# Redesigning an antibody against a Solirubrobacterales autotransporter

The target is an autotransporter from Solirubrobacterales, possibly just one domain of it.

Target sequence: MATSSATATGRDRPVKEHVDLVLVKKSGMTKFEHKGRATGTVAGTVRSRITLTHSVVLKGTVTITTAAGAVRMTVDGRARSLGLRTKFTGKATIAGGTGRYAKATGVGRFTGVVNRDTWHATIDATGTYRY

The site spans strands and loops. It offers hydrophobic side chains such as Leu23, Met29, Leu82 and Leu84 beside polar or charged ones such as Lys26, Ser55, Arg116 and Asp117.

The binder is an antibody Fv, numbered sequentially along each chain. Its residues are marked heavy or light; unmarked residues belong to the target.

Starting design: VH: EVQLQQSGPELVQPGASVKISCKTSGYTSTDYVIHWVKQSHGKSLEWIGGIIVITDLTSYKQSFKDKATLTVDKSSSTAYMELNSLTSEDSAVYYCATNGLRYWGQGTLVTVSA VL: DILLTQSPAILSVSPGERVSFSCRASQSVLLFLHWFQQRINGSPRLLIEYGSTLMSGIPSRFSGSGSGTDFTLTINSVESEDIADYYCQQTFSNPYTFGSGTKLEIK

The predicted pose of the binder on its target:
Amino acid sequence: MATSSATATGRDRPVKEHVDLVLVKKSGMTKFEHKGRATGTVAGTVRSRITLTHSVVLKGTVTITTAAGAVRMTVDGRARSLGLRTKFTGKATIAGGTGRYAKATGVGRFTGVVNRDTWHATIDATGTYRY
Amino acid sequence: EVQLQQSGPELVQPGASVKISCKTSGYTSTDYVIHWVKQSHGKSLEWIGGIIVITDLTSYKQSFKDKATLTVDKSSSTAYMELNSLTSEDSAVYYCATNGLRYWGQGTLVTVSA
Amino acid sequence: DILLTQSPAILSVSPGERVSFSCRASQSVLLFLHWFQQRINGSPRLLIEYGSTLMSGIPSRFSGSGSGTDFTLTINSVESEDIADYYCQQTFSNPYTFGSGTKLEIK
């Protein structure tokens, strides 16, 4: 049957995202899981797993799930302040996907603000991707 | 202008339960925790636990897990702490606080008498 | 649980003197250490957050320093309104913990 009706493109496309995250699970002050919603270029639900080293170095994974497939990213960032509302900046790299995004690649930069009391976050990201 | 207003003093008998309220006003963000803190007479402050208002996710100090129950009624912006199986060691002032312990209620005196 | 040890238990000073409060943590809390004032019959009041950040509305005579395990609150020139108990508190690890407190007296 006509499985070839879908067309992948090879050209870079701009991406702009806004993400709101709420805490689902916290292990001490080092491991965090969130759920949330992404709006913008790739819109959908979000899940994240974050490791925070020395309360300032952030690494982890973020998955955006859409009706057309999922995008999985690795994230790497650093705190730029140490207040109740802490700014983090860093890089996101597409590490895989499903459906429409099965062959996706891309990189972006993010700026986020984390409430260190609730551990909820708001994130804005820009970058380029292809799929 | 964030304000936390707690329910009034309680005089209760051993073995009873008490439910303390903490009403927030002046807070425009949904991104807050209500913390609860115990202070026995002449002693330091002891963190009991906290509840994230929008998700009801709770965290407790281990020694309070079987003593305290934290809840919130979002429609009235009121958090509650229920203390069960009261003993004289539970006699204390109990505070609610929010926004990283920046705003504190006035405290609720609980006295457990024989 | 992270133990916060405050010393001394009581500070007795004259008005205008410089005073320092010590707080030592049983393990590093990095900069996640905060200072509170509690006047008699009052609720705790946050003075300093994250080691050294002075809260809005707190007089500039208050300052905080230190990191890791060793922290200091300083009042540069004590005033009579500063009579209170002072507590340190950490948010590095759950459960949050407070120090035992230091009482400031004016002689």

All structures and binding effects here are computed, and would need experiments to confirm them. Each trial is compared with the baseline, the best design so far.

## Trial 1: heavy Thr55Leu, light Leu31Met, light Asn94Ile

Q: We can only afford variants that improve binding. Does this one qualify?

A: It doesn't; predicted binding falls sharply. In the baseline, light Leu31 rests against Leu82, while heavy Thr55 and light Asn94 only graze the target. The variant cannot be placed reliably, so the cause is unclear.

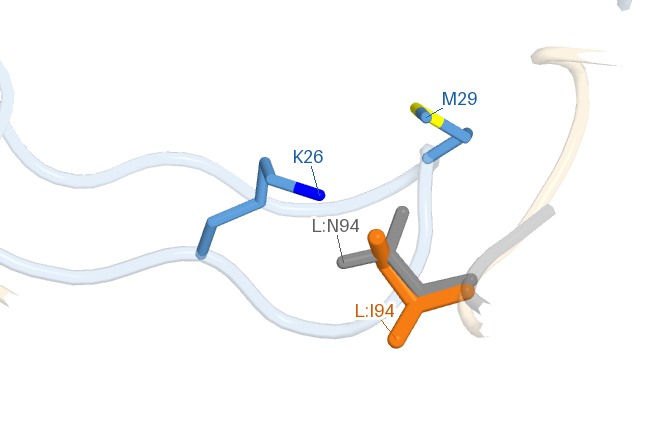
Light Asn94Ile near Lys26 and Met29, overlaid on the earlier pose, with the old side chain gray, the new orange and target residues blue. Only one of the repeated predictions is pictured each time, with dashes for its possible hydrogen bonds; the discussion ignores those that don't recur across predictions.

## Trial 2: heavy Val33Ser, heavy Ile54Arg, heavy Asn99Trp

Q: These changes would impair recognition of the target. True?

A: Not true; predicted recognition improves, and this becomes the baseline. Heavy Ser33 trades valine's packing for hydrogen bonds with Asp117, plausibly a better match for a polar residue. Heavy Arg54 lies against Val22 and His120, and heavy Trp99 against Leu84, where their predecessors hardly reached. Any of these could contribute.

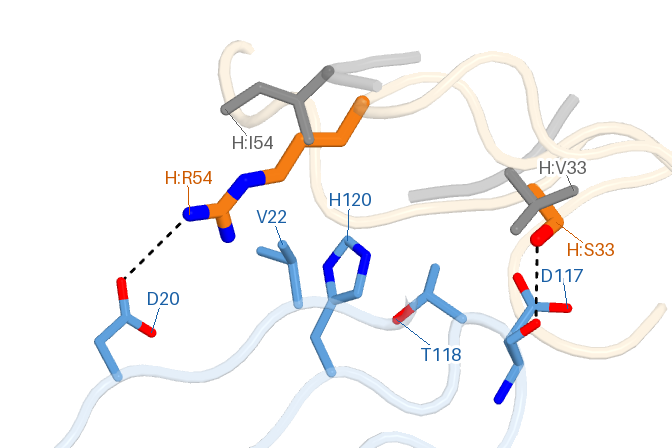
Heavy Val33Ser and Ile54Arg near Val22, Asp117 and His120.

## Trial 3: heavy Ser33His, heavy Arg54Leu, light Leu30Ile

Q: What does this set do to affinity?

A: It lowers predicted affinity. Heavy His33 still bonds to Asp117, and the other replacements keep their partners. Light Tyr50 loses its hydrogen bond to the Gly83 backbone, but the contacts otherwise explain little.

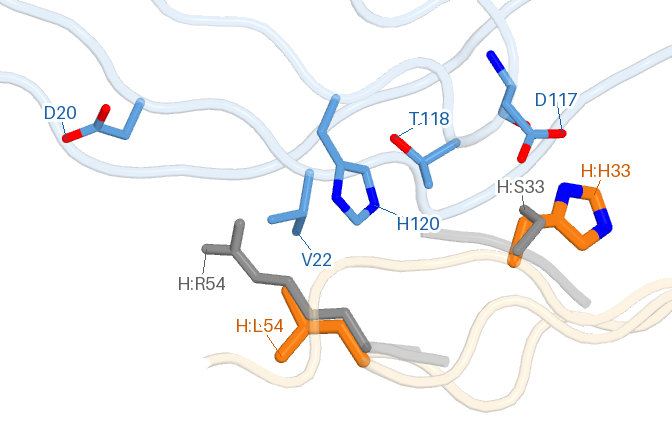
Heavy Ser33His and Arg54Leu near Val22, Asp117 and His120.

## Trial 4: light Phe32His, light Tyr50Phe, light Thr91Leu

Q: Our budget covers only better binders. Does this variant qualify?

A: It doesn't; predicted binding goes down. Light His32 gains a hydrogen bond to Ser55 but leaves Leu82, and light Leu91 remains peripheral. Light Phe50 keeps tyrosine's packing but lacks the hydroxyl to bond with Gly83, a possible cost.

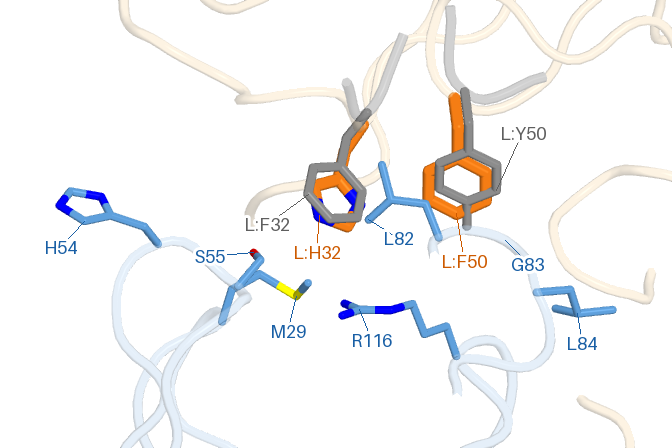
Light Tyr50Phe and Phe32His near Ser55, Leu82, Gly83 and Arg116.

## Trial 5: heavy Arg54Ser, light Tyr50Leu, light Asn94Val

Q: True or false: this combination would weaken recognition?

A: True; predicted recognition suffers badly. Light Leu50 loses both the Leu82 packing and the Gly83 bond, suggesting that tyrosine's ring and hydroxyl each help. Heavy Ser54 also lets go of Val22, while light Val94 stays marginal.

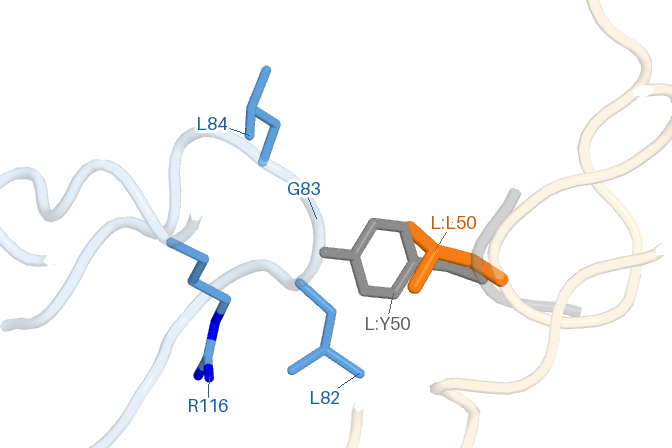
Light Tyr50Leu near Leu82 and Gly83.

## Trial 6: heavy Ile52His, heavy Leu57Phe, light Tyr50Trp

Q: How does affinity respond?

A: Predicted affinity drops steeply. The original residues sit against Thr118, Leu23 and the Leu82 loop, respectively. Bulkier rings may not fit there, though no dependable pose emerges to check this.

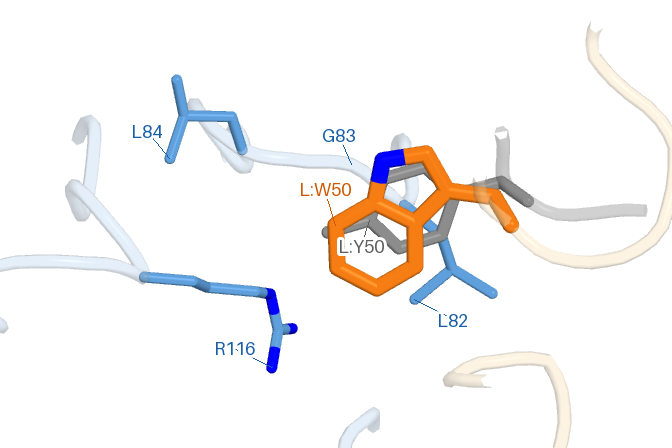
Light Tyr50Trp near Leu82, Gly83 and Leu84.

## Trial 7: heavy Leu57Asn, heavy Arg102Leu, light Phe32Tyr

Q: If we pay only for improved binding, is this one in?

A: It isn't; predicted binding is far weaker, and the pose is uncertain. The changes disturb residues touching Leu23, Leu84 and Leu82. Polar asparagine seems a poor partner for Leu23, but its effect is not isolated.

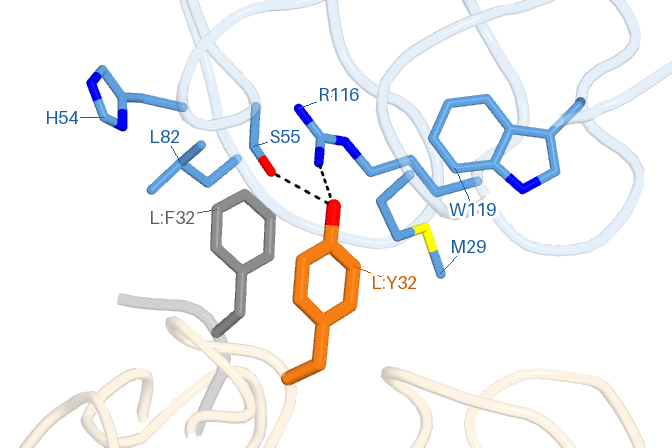
Light Phe32Tyr near Ser55, Leu82 and Arg116.

## Trial 8: heavy Arg54Lys, heavy Thr55Asp, heavy Arg102Tyr

Q: Suppose someone says these changes impair recognition. Is that true?

A: True, and severely, in the prediction. Heavy Arg54 and Arg102 had been leaning on Val22 and Leu84, and heavy Asp55 puts a charge near a hydrophobic strand. Without a trustworthy pose, these remain only suspects.

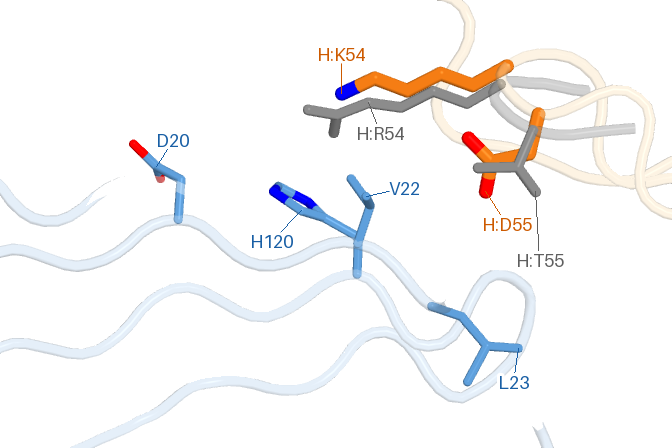
Heavy Arg54Lys and Thr55Asp near Val22, Leu23 and His120.

## Trial 9: heavy Arg54Val, heavy Trp99Phe, light Phe32Leu

Q: What happens to affinity here?

A: Predicted affinity is about unchanged, so the baseline stays. Heavy Val54 disengages, light Leu32 merely brushes Ser55, and heavy Phe99 exchanges Leu84 packing for a backbone bond to Asp117. Either the lost contacts are dispensable or the new bond compensates.

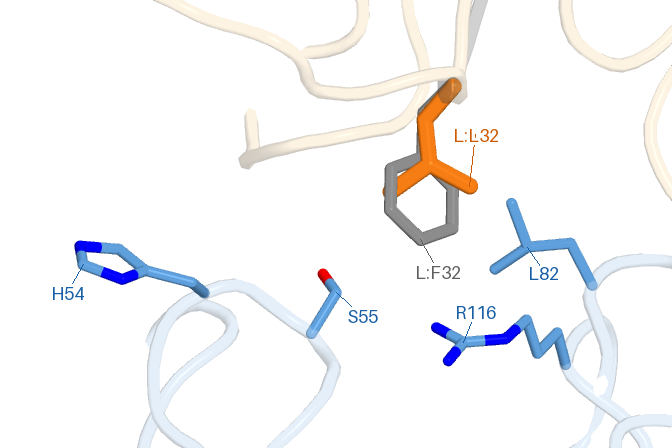
Light Phe32Leu near Ser55, Leu82 and Arg116.

## Trial 10: heavy Asp31Glu, heavy Arg54Ser, light Leu30Phe

Q: Only a gain in binding earns a place. Does this set qualify?

A: It doesn't; predicted binding falls a long way. Heavy Glu31 keeps its bonds to Thr118 and His120 but misses Asn115, heavy Ser54 leaves Val22, and light Phe30 still meets His54. Other contacts with Leu82, Gly83 and Leu84 vanish, hinting that the interface shifts.

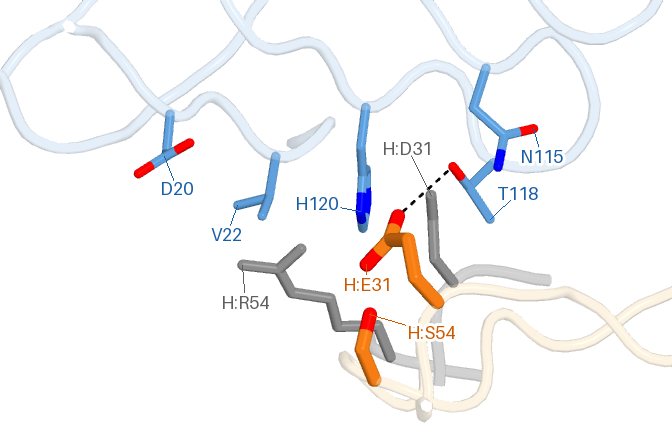
Heavy Asp31Glu and Arg54Ser near Val22, Asn115, Thr118 and His120.

## Trial 11: light Leu31Ile, light Phe32Val, light Asn94Glu

Q: This trio would impair recognition. True?

A: Not true; predicted recognition improves, giving a new baseline. Where asparagine scarcely touched, light Glu94 forms a salt bridge with Lys26 and nestles against Gly28 and Met29. That charge pairing is a likely contributor. Light Ile31 keeps Leu82, and as the smaller light Val32 withdraws, light Leu30 reaches Leu82 too.

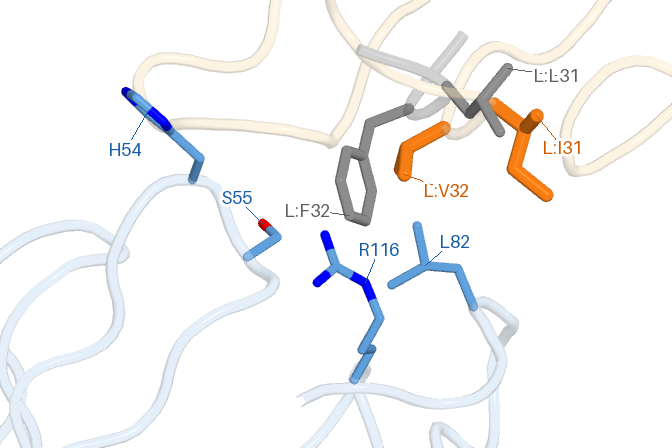
Light Phe32Val and Leu31Ile near Ser55, Leu82 and Arg116.

## Trial 12: heavy Leu57Ser, light Leu30Phe, light Tyr50Asn

Q: Which way does affinity move?

A: Far down in the prediction, with no reliable pose. Heavy Leu57 had covered Leu23 and Val24, while light Leu30 and Tyr50 shared Leu82. Small polar replacements at heavy 57 and light 50 probably cannot cover these greasy surfaces.

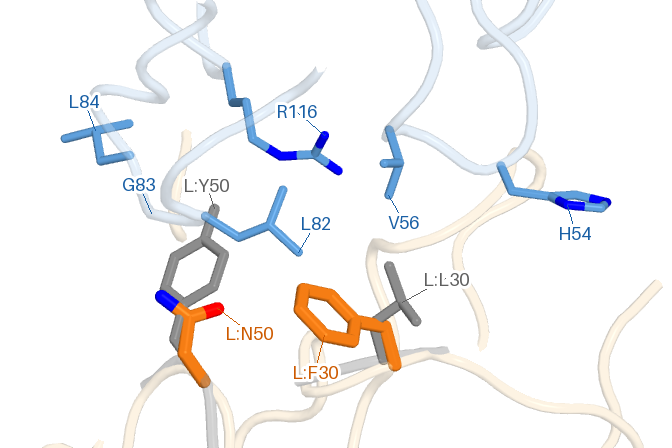
Light Tyr50Asn and Leu30Phe near His54, Leu82 and Gly83, overlaid on the earlier pose.

## Trial 13: heavy Thr55Tyr, heavy Ser59Arg, light Phe92Gln

Q: Would a budget reserved for stronger binders cover this one?

A: It wouldn't; predicted binding goes down. Heavy Tyr55 gains packing on Val22, but heavy Arg59 loses serine's hydrogen bond to Lys26, which may repel it. Light Gln92 leaves His54 and Ser55 for Met29, and light Tyr50 loses its Gly83 bond.

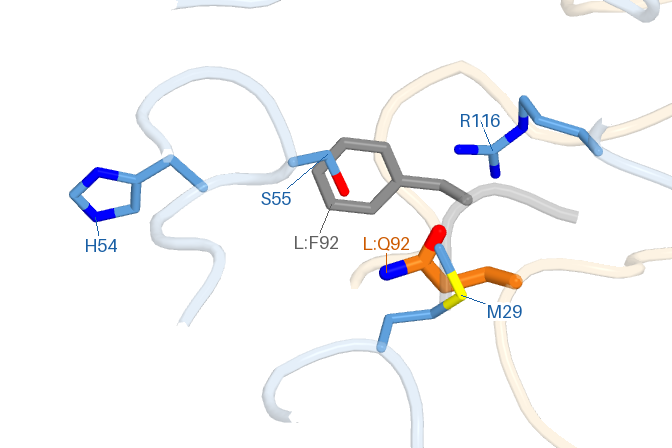
Light Phe92Gln near Met29, His54 and Ser55.

## Trial 14: heavy Gly100Ser, light Phe92Trp, light Glu94Lys

Q: True or false: recognition would suffer?

A: True; predicted recognition is much poorer. Light Lys94 loses the salt bridge, presumably because it now shares Lys26's charge. Heavy Ser100 loses glycine's backbone bond to Asp117, and light Trp92 still touches Ser55 but no longer bonds to it.

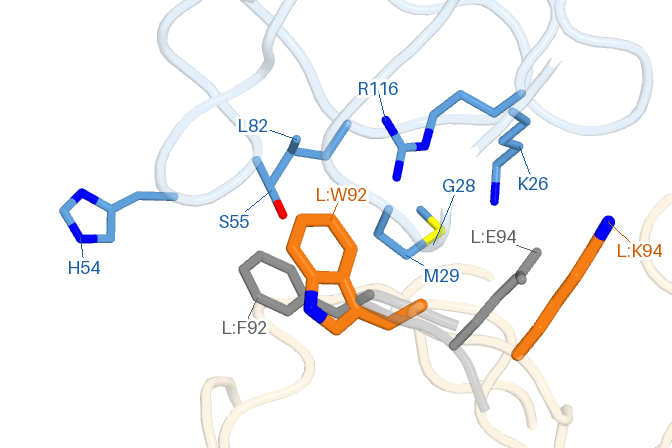
Light Phe92Trp and Glu94Lys near Lys26, Met29 and Ser55.

## Trial 15: heavy Leu57Ala, light Tyr50Phe, light Phe92Leu

Q: What do these changes do to affinity?

A: They lower predicted affinity greatly. Heavy Ala57 appears too short to reach Leu23 and Val24. Light Phe50 and Leu92 retain some or all of their packing but lose the hydrogen bonds to Gly83 and Ser55, respectively.

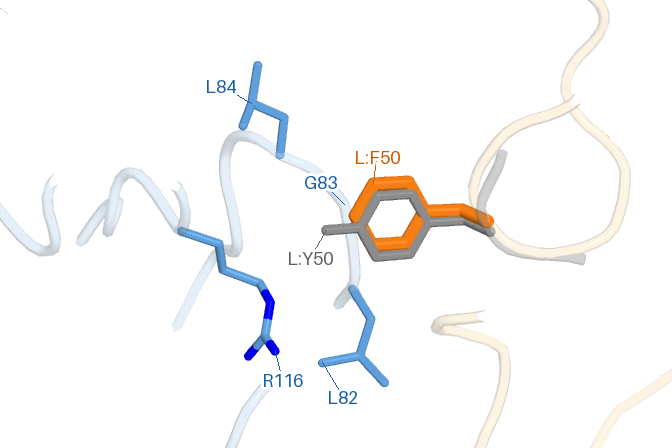
Light Tyr50Phe near Leu82, Gly83 and Leu84.

## Trial 16: heavy Ser33Ala, heavy Gly100Pro, light Val32Gln

Q: We can fund only improved binding. Does this variant qualify?

A: It doesn't; predicted binding declines. Heavy Ala33 keeps its own backbone bond to Asp117 but loses the one serine's hydroxyl made. Heavy Pro100, lacking a backbone NH, also lets go of Asp117, while light Gln32 remains peripheral. A looser grip on Asp117 may be responsible, though bonds to Gly83 and Arg116 also disappear.

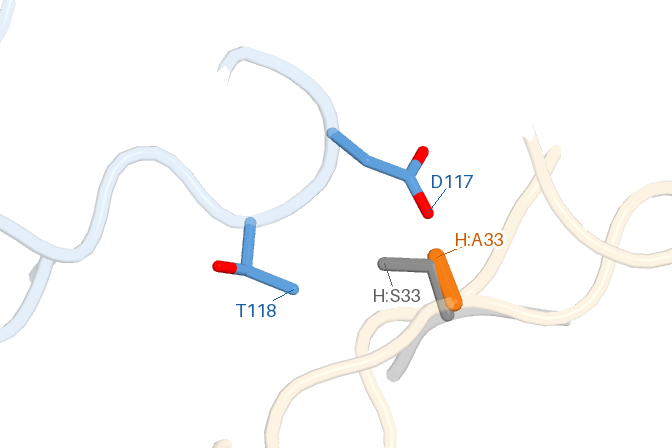
Heavy Ser33Ala near Asp117 and Thr118.

## Trial 17: heavy Asp31Asn, light Thr91Ser, light Phe92Asp

Q: These changes would impair recognition. True?

A: Not true; predicted recognition improves, and the changes are kept. Light Asp92 replaces phenylalanine's packing and backbone bond with a side-chain hydrogen bond to Ser55, whose hydroxyl suits a carboxylate. Light Ser91 preserves the backbone bond to Arg116, and heavy Asn31 is as marginal as the aspartate had become. Heavy Trp99 and Arg102 regain Leu84, and heavy Trp99 bonds to Asp117, so the benefit may be partly indirect.

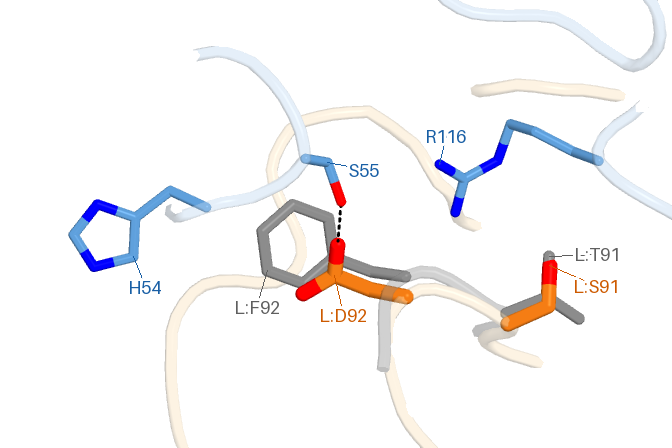
Light Phe92Asp and Thr91Ser near His54, Ser55 and Arg116.

## What this target wants

The best design combines trials 2, 11 and 17. It is predicted to bind far better than the start, with a confidently modelled interface.

Final design: VH: EVQLQQSGPELVQPGASVKISCKTSGYTSTNYSIHWVKQSHGKSLEWIGGIIVRTDLTSYKQSFKDKATLTVDKSSSTAYMELNSLTSEDSAVYYCATWGLRYWGQGTLVTVSA VL: DILLTQSPAILSVSPGERVSFSCRASQSVLIVLHWFQQRINGSPRLLIEYGSTLMSGIPSRFSGSGSGTDFTLTINSVESEDIADYYCQQSDSEPYTFGSGTKLEIK

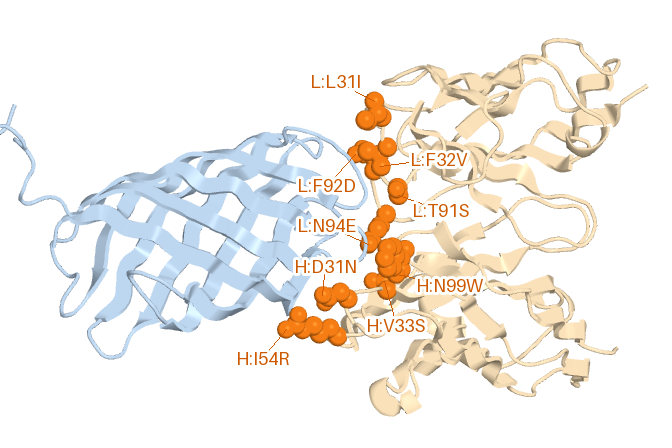
The final complex, with the target pale blue, the binder pale orange and changed side chains as orange spheres.

Because changes always come in groups, each preference is an inference. The predictions favor surrounding Asp117 with hydrogen bonds from heavy Ser33 and His35 and the backbones of heavy Trp99 and Gly100. They favor an acid at light 94 facing Lys26, and small polar residues at light 91 and 92 beside Arg116 and Ser55.

They also favor hydrophobic cover: heavy Leu57 on Leu23, heavy Ile52 on Thr118, light Tyr96 on Met29, light Leu30 and Ile31 on Leu82, and heavy Trp99 and Arg102 on Leu84. Light Tyr50 does both jobs, lying along the Leu82 loop while bonding to Gly83 and Arg116. Heavy 54 seems more negotiable, and light 32 needs no ring.

The predictions argue against placing positive charge near Lys26 and against replacing light Tyr50, heavy Leu57 or heavy Gly100; every variant that does so fares worse.